A binder for this site on a bacterial four-helix bundle protein must cover greasy side chains that lie among charged ones. Leucines and isoleucines share the surface with lysines, a glutamate and an arginine, spread over helices and loops. Burying the hydrocarbon is useful, but a charge that loses its surrounding water needs a partner in return. All structures and binding effects described here come from calculation, and none from experiment.

Target sequence: MENSESRKPEENKSWKNITPAHEKLWIWQKANQLQLKIFEICKTLPRTELYNLRSQIERSSKSVKDNIAEANESYYFDDKRKGLFIARKEAAETQSHIREMEHKNYILAALSQNMIDEYEEIKRGINGLIRVVSEKKETSQRKGRKKHLRSDI

Starting binder, a 63-residue minibinder: MSDDEREARELLRELLSRYGGSPDEQIRAAAEEFERVRSGPDASAEQIRAAAADLLVLAVEDR

Here is the predicted structure of the unmutated complex.
Amino acid sequence: MENSESRKPEENKSWKNITPAHEKLWIWQKANQLQLKIFEICKTLPRTELYNLRSQIERSSKSVKDNIAEANESYYFDDKRKGLFIARKEAAETQSHIREMEHKNYILAALSQNMIDEYEEIKRGINGLIRVVSEKKETSQRKGRKKHLRSDI
Amino acid sequence: MSDDEREARELLRELLSRYGGSPDEQIRAAAEEFERVRSGPDASAEQIRAAAADLLVLAVEDR
């Protein structure tokens, strides 16, 4: 009896192999890739930076993608915008730490500038998303919605 | 040799072991270039760390 077990276990796995909505955002994808690069670069830093520059840039770079994900999953327009502002602030802090690595001669200027430019692109994408969220809030308010406005994005 | 230089050379040795046999041509070529830098008798800890950082970033980009 070859059919005594579950016949279609893969057909009952529609909830598996799901890509969370925030992972479809190019700003999240780029922030995630940059965070991974930074974690690898930090392995090259001298031990004297372990609880200083390394700790600071690892935290800030991770925070960029985490705040993008949190904002994308927020129900309310105001909470969504707050998360995006935090992500933009953390991107700027990460750019400051990257330049510090360059000035301390831990990385070359070409690598430093490339990553700074990529974070600048993320910041521009965040600004675009803030604008979209603000426009949707204004449209919902014009339609007379009560209390905190919800978003689907 | 200072502790800083010793740490940097240990790091480079570990990375060359990890990536020197990589099936990826670009990673293998980068590892070979970094080995040439390390074989130079006067490579500084800064030069070794910067080369290691470039190799590690390349490896992440190819994943």

The binder's third helix supplies most of the starting interface. Its Ala50, Ala53 and Val57 meet the target's Leu108, Ile41 and Leu111, its Leu56 lies against target Glu40, and its Glu61 pairs with target Lys37. From the first helix, Glu7 and Leu11 reach target Arg47 and Thr44. Each round mutates the incumbent, the best design so far, and is judged against it.

## Round 1: Arg49Leu + Ala53Phe

Arg49Leu + Ala53Phe is predicted to weaken binding. In the incumbent, Arg49 hydrogen-bonds to the backbone of target Thr44 and rests on Pro46, while Ala53 fits against target Ile41. The variant has no reliable pose. Leucine cannot supply that side-chain hydrogen bond, and phenylalanine may be too large for alanine's space, so either could be responsible.

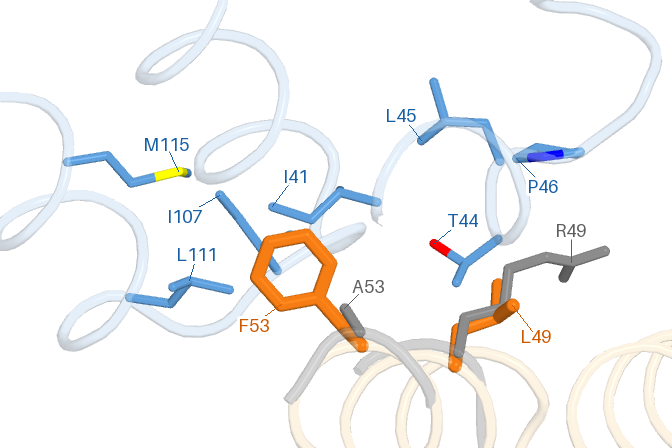
Arg49Leu + Ala53Phe overlaid on the earlier pose near target Ile41, Thr44 and Pro46, with old side chains in gray, new ones in orange and target residues in blue. Dashes in these pictures mark polar contacts in a single prediction; a bond that most other predictions lack is treated as absent in the text.

## Round 2: Glu7Trp

The calculation disfavors Glu7Trp. Binder Glu7 lies along target Arg47 and forms a salt bridge with it, whereas the tryptophan variant cannot be placed with confidence. An aromatic ring can stack on arginine, but here it apparently fails to make up for the lost carboxylate.

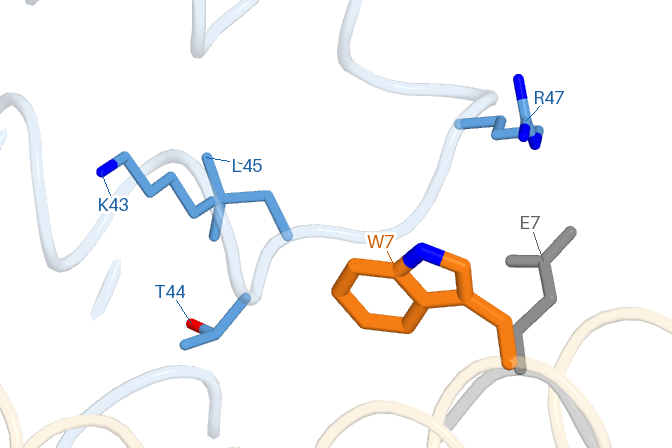
Glu7Trp beside target Thr44 and Arg47.

## Round 3: Asp4Glu + Leu11Ser

With Asp4Glu + Leu11Ser, predicted binding is weaker. Binder Asp4 only grazes target Pro46, while Leu11 sits against target Thr44, and the mutated binder's position is uncertain. Replacing leucine with a small polar residue probably gives up useful packing, though the pair leaves the cause open.

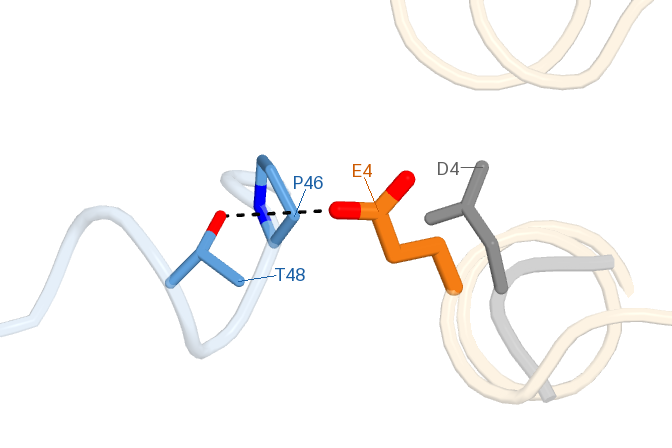
Asp4Glu near target Pro46 and Thr48.

## Round 4: Ala43Ser

The predicted effect of Ala43Ser is positive, and the variant becomes the incumbent. This binder loop position makes no lasting contact with the target as either residue. Elsewhere, binder Ala50 gains packing against target Ile107. Serine may adjust the loop leading into the third helix, an indirect effect that the contacts alone cannot establish.

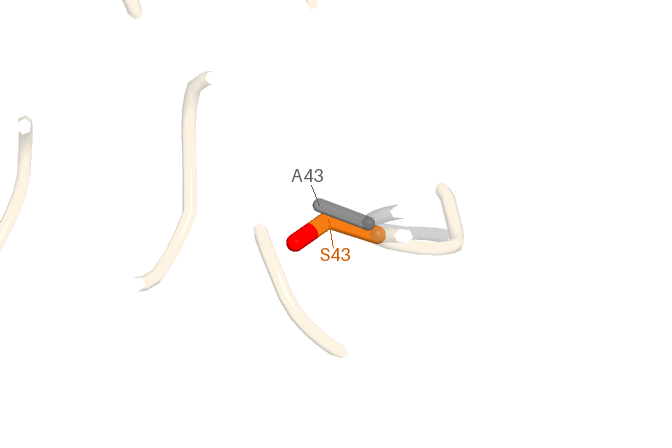
Ala43Ser, with no target residue near enough to draw.

## Round 5: Glu46Gln

Glu46Gln leaves predicted binding essentially unchanged, so the incumbent stays. At this position in the binder's third helix, both glutamate and glutamine lean on target Asn105. Their shapes are similar, which suggests that the contact has little need for a charge.

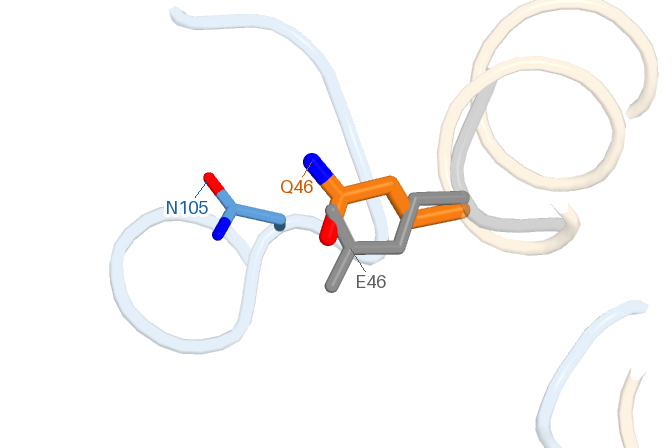
Glu46Gln next to target Asn105.

## Round 6: Leu56Lys

Leu56Lys is predicted to destabilize the complex severely. Binder Leu56 packs against target Glu40, and with lysine no dependable pose emerges. A positive charge might pair with Glu40, but it would also approach target Lys43. Without a pose, the source of the loss is unclear.

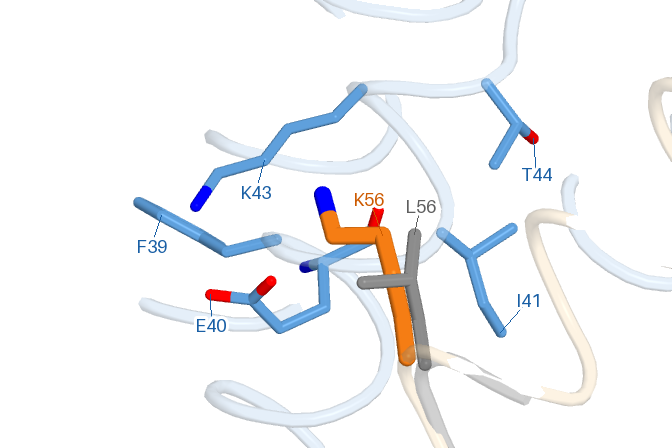
Leu56Lys overlaid on the earlier pose, near target Glu40, Lys43 and Thr44.

## Round 7: Arg38Ala + Glu46Gln + Leu56Lys

Arg38Ala + Glu46Gln + Leu56Lys is predicted to strengthen binding, and all three mutations are carried forward. Lys56 keeps leucine's packing on target Glu40 and adds a salt bridge to it, despite the nearby positive charge of target Lys43. Gln46 still touches target Asn105, and binder Ala52 now meets target Thr44. Position 38, in the binder's second helix, stays out of steady contact.

The lysine that fares so badly alone thus belongs to a favored combination. Removing Arg38 may change the binder's charge balance or helix packing enough to accommodate it, but Arg38Ala is not tested alone, and the gain belongs to the set.

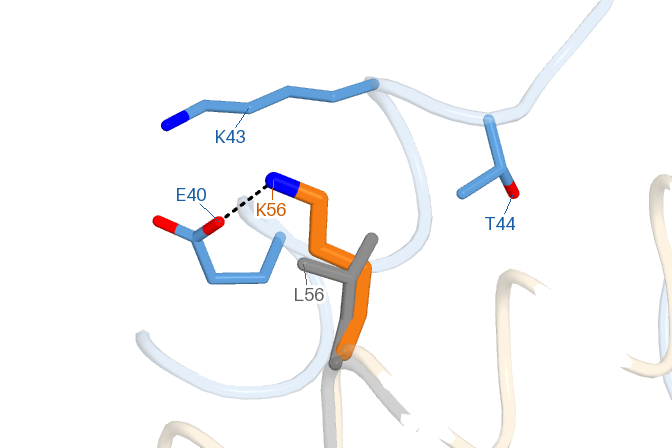
Leu56Lys among target Glu40, Lys43 and Thr44.

## Round 8: Ser17Glu + Asp62Glu

Predicted binding is stronger with Ser17Glu + Asp62Glu, which makes this the new incumbent. These positions, in the binder's first and third helices, have no steady target contact before or after. However, binder Val60 picks up target Leu36 and regains Lys37, which it touched in the starting design. Glutamate generally suits a helix better than serine or aspartate, so firmer helices are a possible explanation.

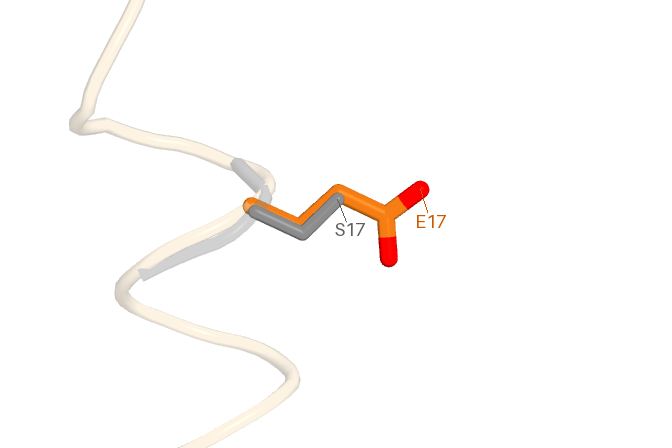
Ser17Glu, with no target residue within drawing range.

## Round 9: Gly40Asp + Ala51Leu + Leu58Val

For Gly40Asp + Ala51Leu + Leu58Val, the predicted effect is negative. None of the original binder residues holds a steady target contact. Afterward, Asp40 in the loop and Val58 in the third helix still make none, and Leu51 merely brushes target Leu108. Binder Val60 loses target Leu36, hinting at a shift of the helix that cannot be assigned to any one mutation.

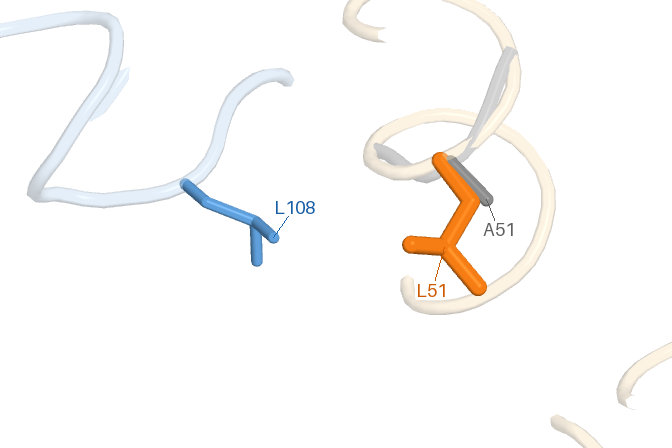
Ala51Leu near target Leu108.

## Round 10: Glu7Asp + Arg49Met + Lys56His

Glu7Asp + Arg49Met + Lys56His is strongly disfavored by the calculation. In the incumbent, Glu7 packs on target Arg47 and hydrogen-bonds to its backbone, Arg49 bonds to the backbone of target Thr44, and Lys56 pairs with target Glu40. The variant yields no trustworthy pose. Aspartate has less reach, methionine lacks arginine's hydrogen-bond donors, and histidine is mostly neutral, so each could undo a polar link.

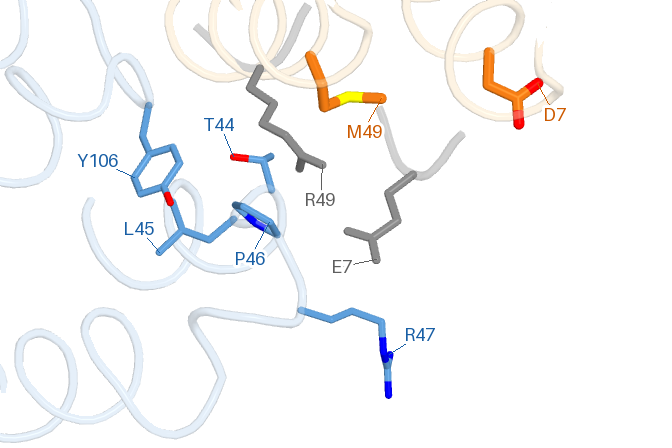
Glu7Asp and Arg49Met near target Thr44, Pro46 and Arg47.

## Round 11: Arg49Trp + Ala50Leu

Arg49Trp + Ala50Leu is predicted to weaken binding greatly. Beforehand, binder Arg49 engages target Thr44 and Pro46, and Ala50 nestles against target Ile107 and Leu108. Afterward, the calculation settles on no convincing arrangement. Greasy neighbors do not guarantee room for larger side chains, and crowding or the loss of arginine's hydrogen bond could account for the result.

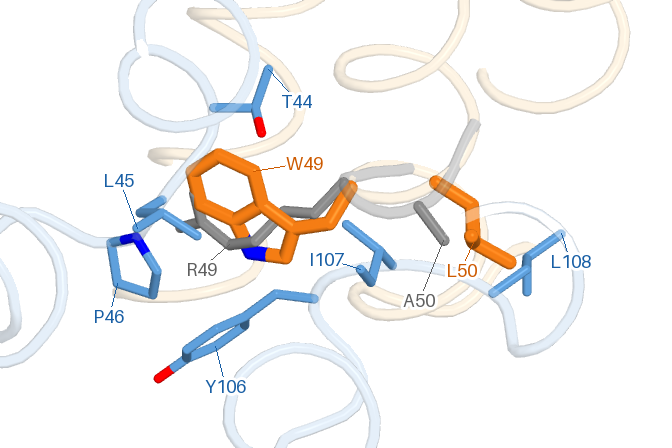
Arg49Trp + Ala50Leu overlaid on the earlier pose, near target Thr44, Pro46, Ile107 and Leu108.

## Round 12: Ala51Leu + Ala59Leu

Predicted binding is much weaker with Ala51Leu + Ala59Leu. Both positions lie in the binder's third helix, and neither touches the target consistently as alanine or leucine. Direct contacts therefore offer no explanation, although the added bulk might disturb how the binder's own helices fit together.

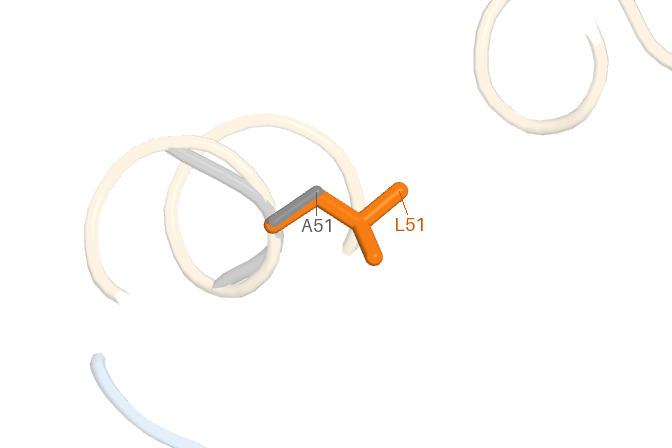
Ala51Leu, with no target residue close enough to show.

## Round 13: Lys56Arg

Lys56Arg is predicted to destabilize the complex. Arginine retains the salt bridge to target Glu40, adds a hydrogen bond to its backbone, and spreads onto target Thr44 and Lys43, whose like charge remains close. Meanwhile, binder Val60 loses target Leu36 and Lys37. The larger side chain may improve its local contacts at the cost of the fit one helical turn away.

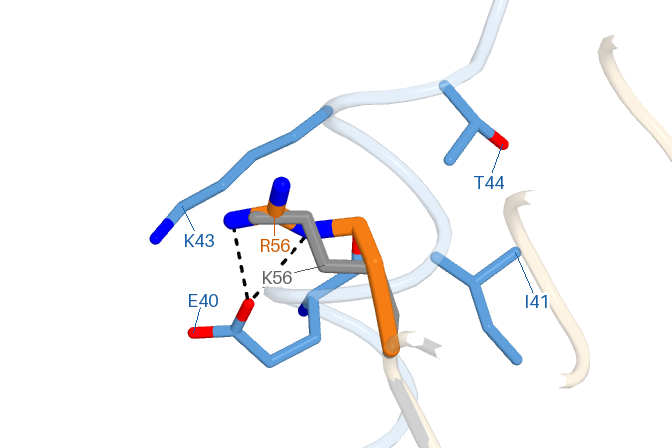
Lys56Arg against target Glu40, Lys43 and Thr44.

## Round 14: Ala51Leu

On its own, Ala51Leu has a large negative predicted effect. Neither residue at this binder position holds a steady target contact, so the cause is presumably indirect. This mutation could suffice to explain the losses in rounds 9 and 12, though the milder loss in round 9 suggests that its cost depends on context.

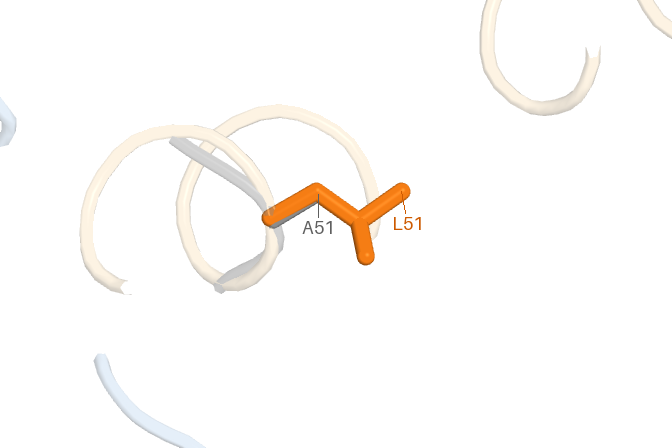
Ala51Leu, with no target residue in range to be drawn.

## Round 15: Glu7Tyr + Lys56Asn

The calculation heavily disfavors Glu7Tyr + Lys56Asn. The incumbent uses Glu7 to hold target Arg47 and Lys56 to pair with target Glu40, while the variant has no well-defined pose. Both replacements remove a charge that complements the neighboring target residue, a plausible cost that cannot be divided between them.

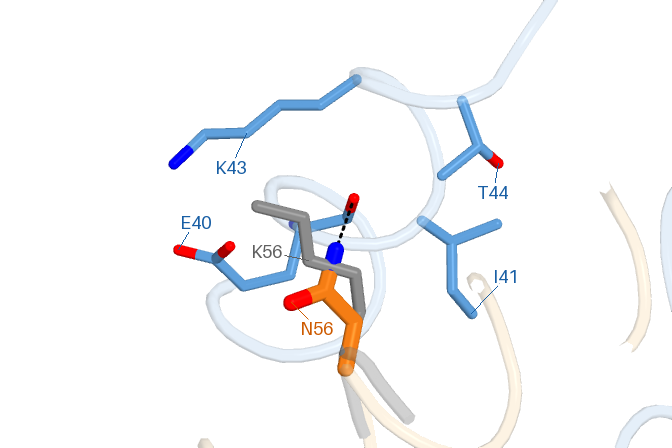
Lys56Asn near target Glu40 and Lys43.

## Round 16: Ala59Leu

Ala59Leu alone is predicted to weaken binding sharply. Binder Ala59 has no steady target contact, yet with leucine the binder can no longer be positioned reliably. As at position 51, the third helix may need a small residue for its own packing. Each mutation from round 12 is now seen to be costly by itself.

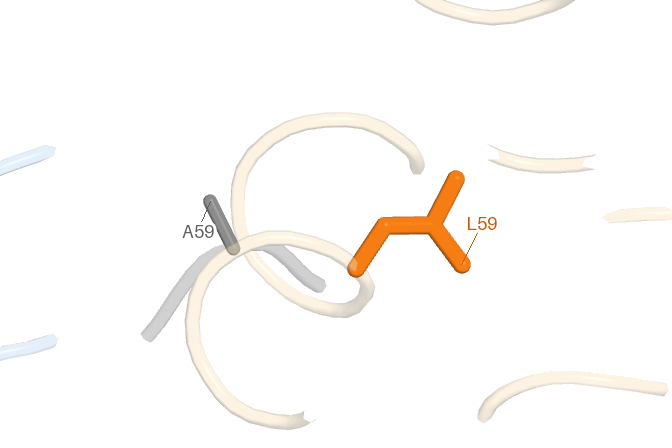
Ala59Leu, with no target residue near enough to appear.

## Round 17: Asp24Asn + Leu58Val

Asp24Asn + Leu58Val is favored by the calculation, and both mutations are kept. One removes a charge from a binder loop, and the other shortens a side chain in the third helix. Neither position makes steady target contact before or after, leaving the gain unexplained. Leu58Val also appears in the disfavored set of round 9, a reminder that a combination's outcome need not apply to each member.

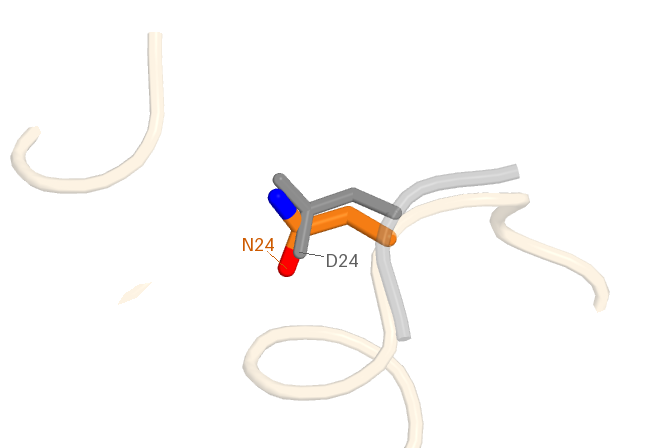
Asp24Asn, with no target residue close enough to draw.

## What this target wants from a binder

The best design overall comes from round 17, and its predicted binding is far stronger than that of the start. It carries Ser17Glu + Asp24Asn + Arg38Ala + Ala43Ser + Glu46Gln + Leu56Lys + Leu58Val + Asp62Glu.

Final binder: MSDDEREARELLRELLERYGGSPNEQIRAAAEEFERVASGPDSSAQQIRAAAADLKVVAVEER

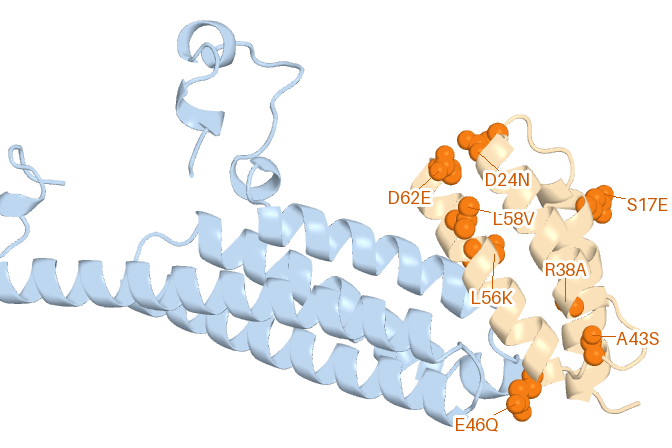
The whole final complex, with the target in pale blue, the binder in pale orange and side chains that differ from the start as orange spheres.

In this confidently modelled interface, compact nonpolar residues on the binder's third helix cover the greasy patch. Ala50 meets target Ile107 and Leu108, Ala53 meets Ile41, and Val57 meets Ile41, Leu111 and Lys37. Binder Ala52 and Leu11 rest on target Thr44, and Val60 lies against target Lys37 and Glu40.

Around that patch, the predictions favor long polar side chains with matching partners. Binder Glu7 holds target Arg47, Arg49 bonds to the backbone of target Thr44, and Glu61 pairs with target Lys37. Binder Lys56 and Arg63 both form salt bridges with target Glu40, although Lys56 is favored only alongside other mutations. Position 46 accepts either glutamate or glutamine against target Asn105.

The predictions argue against tryptophan at binder position 7, arginine in place of Lys56, and leucine at 51 or 59. Every variant that replaces Arg49 or Leu11, or enlarges Ala50 or Ala53, is also disfavored, though those changes come only in combinations. Overall, the calculations favor keeping the central side chains small and the surrounding polar links intact, while seeking further gains at positions away from the target, where most of the retained mutations lie.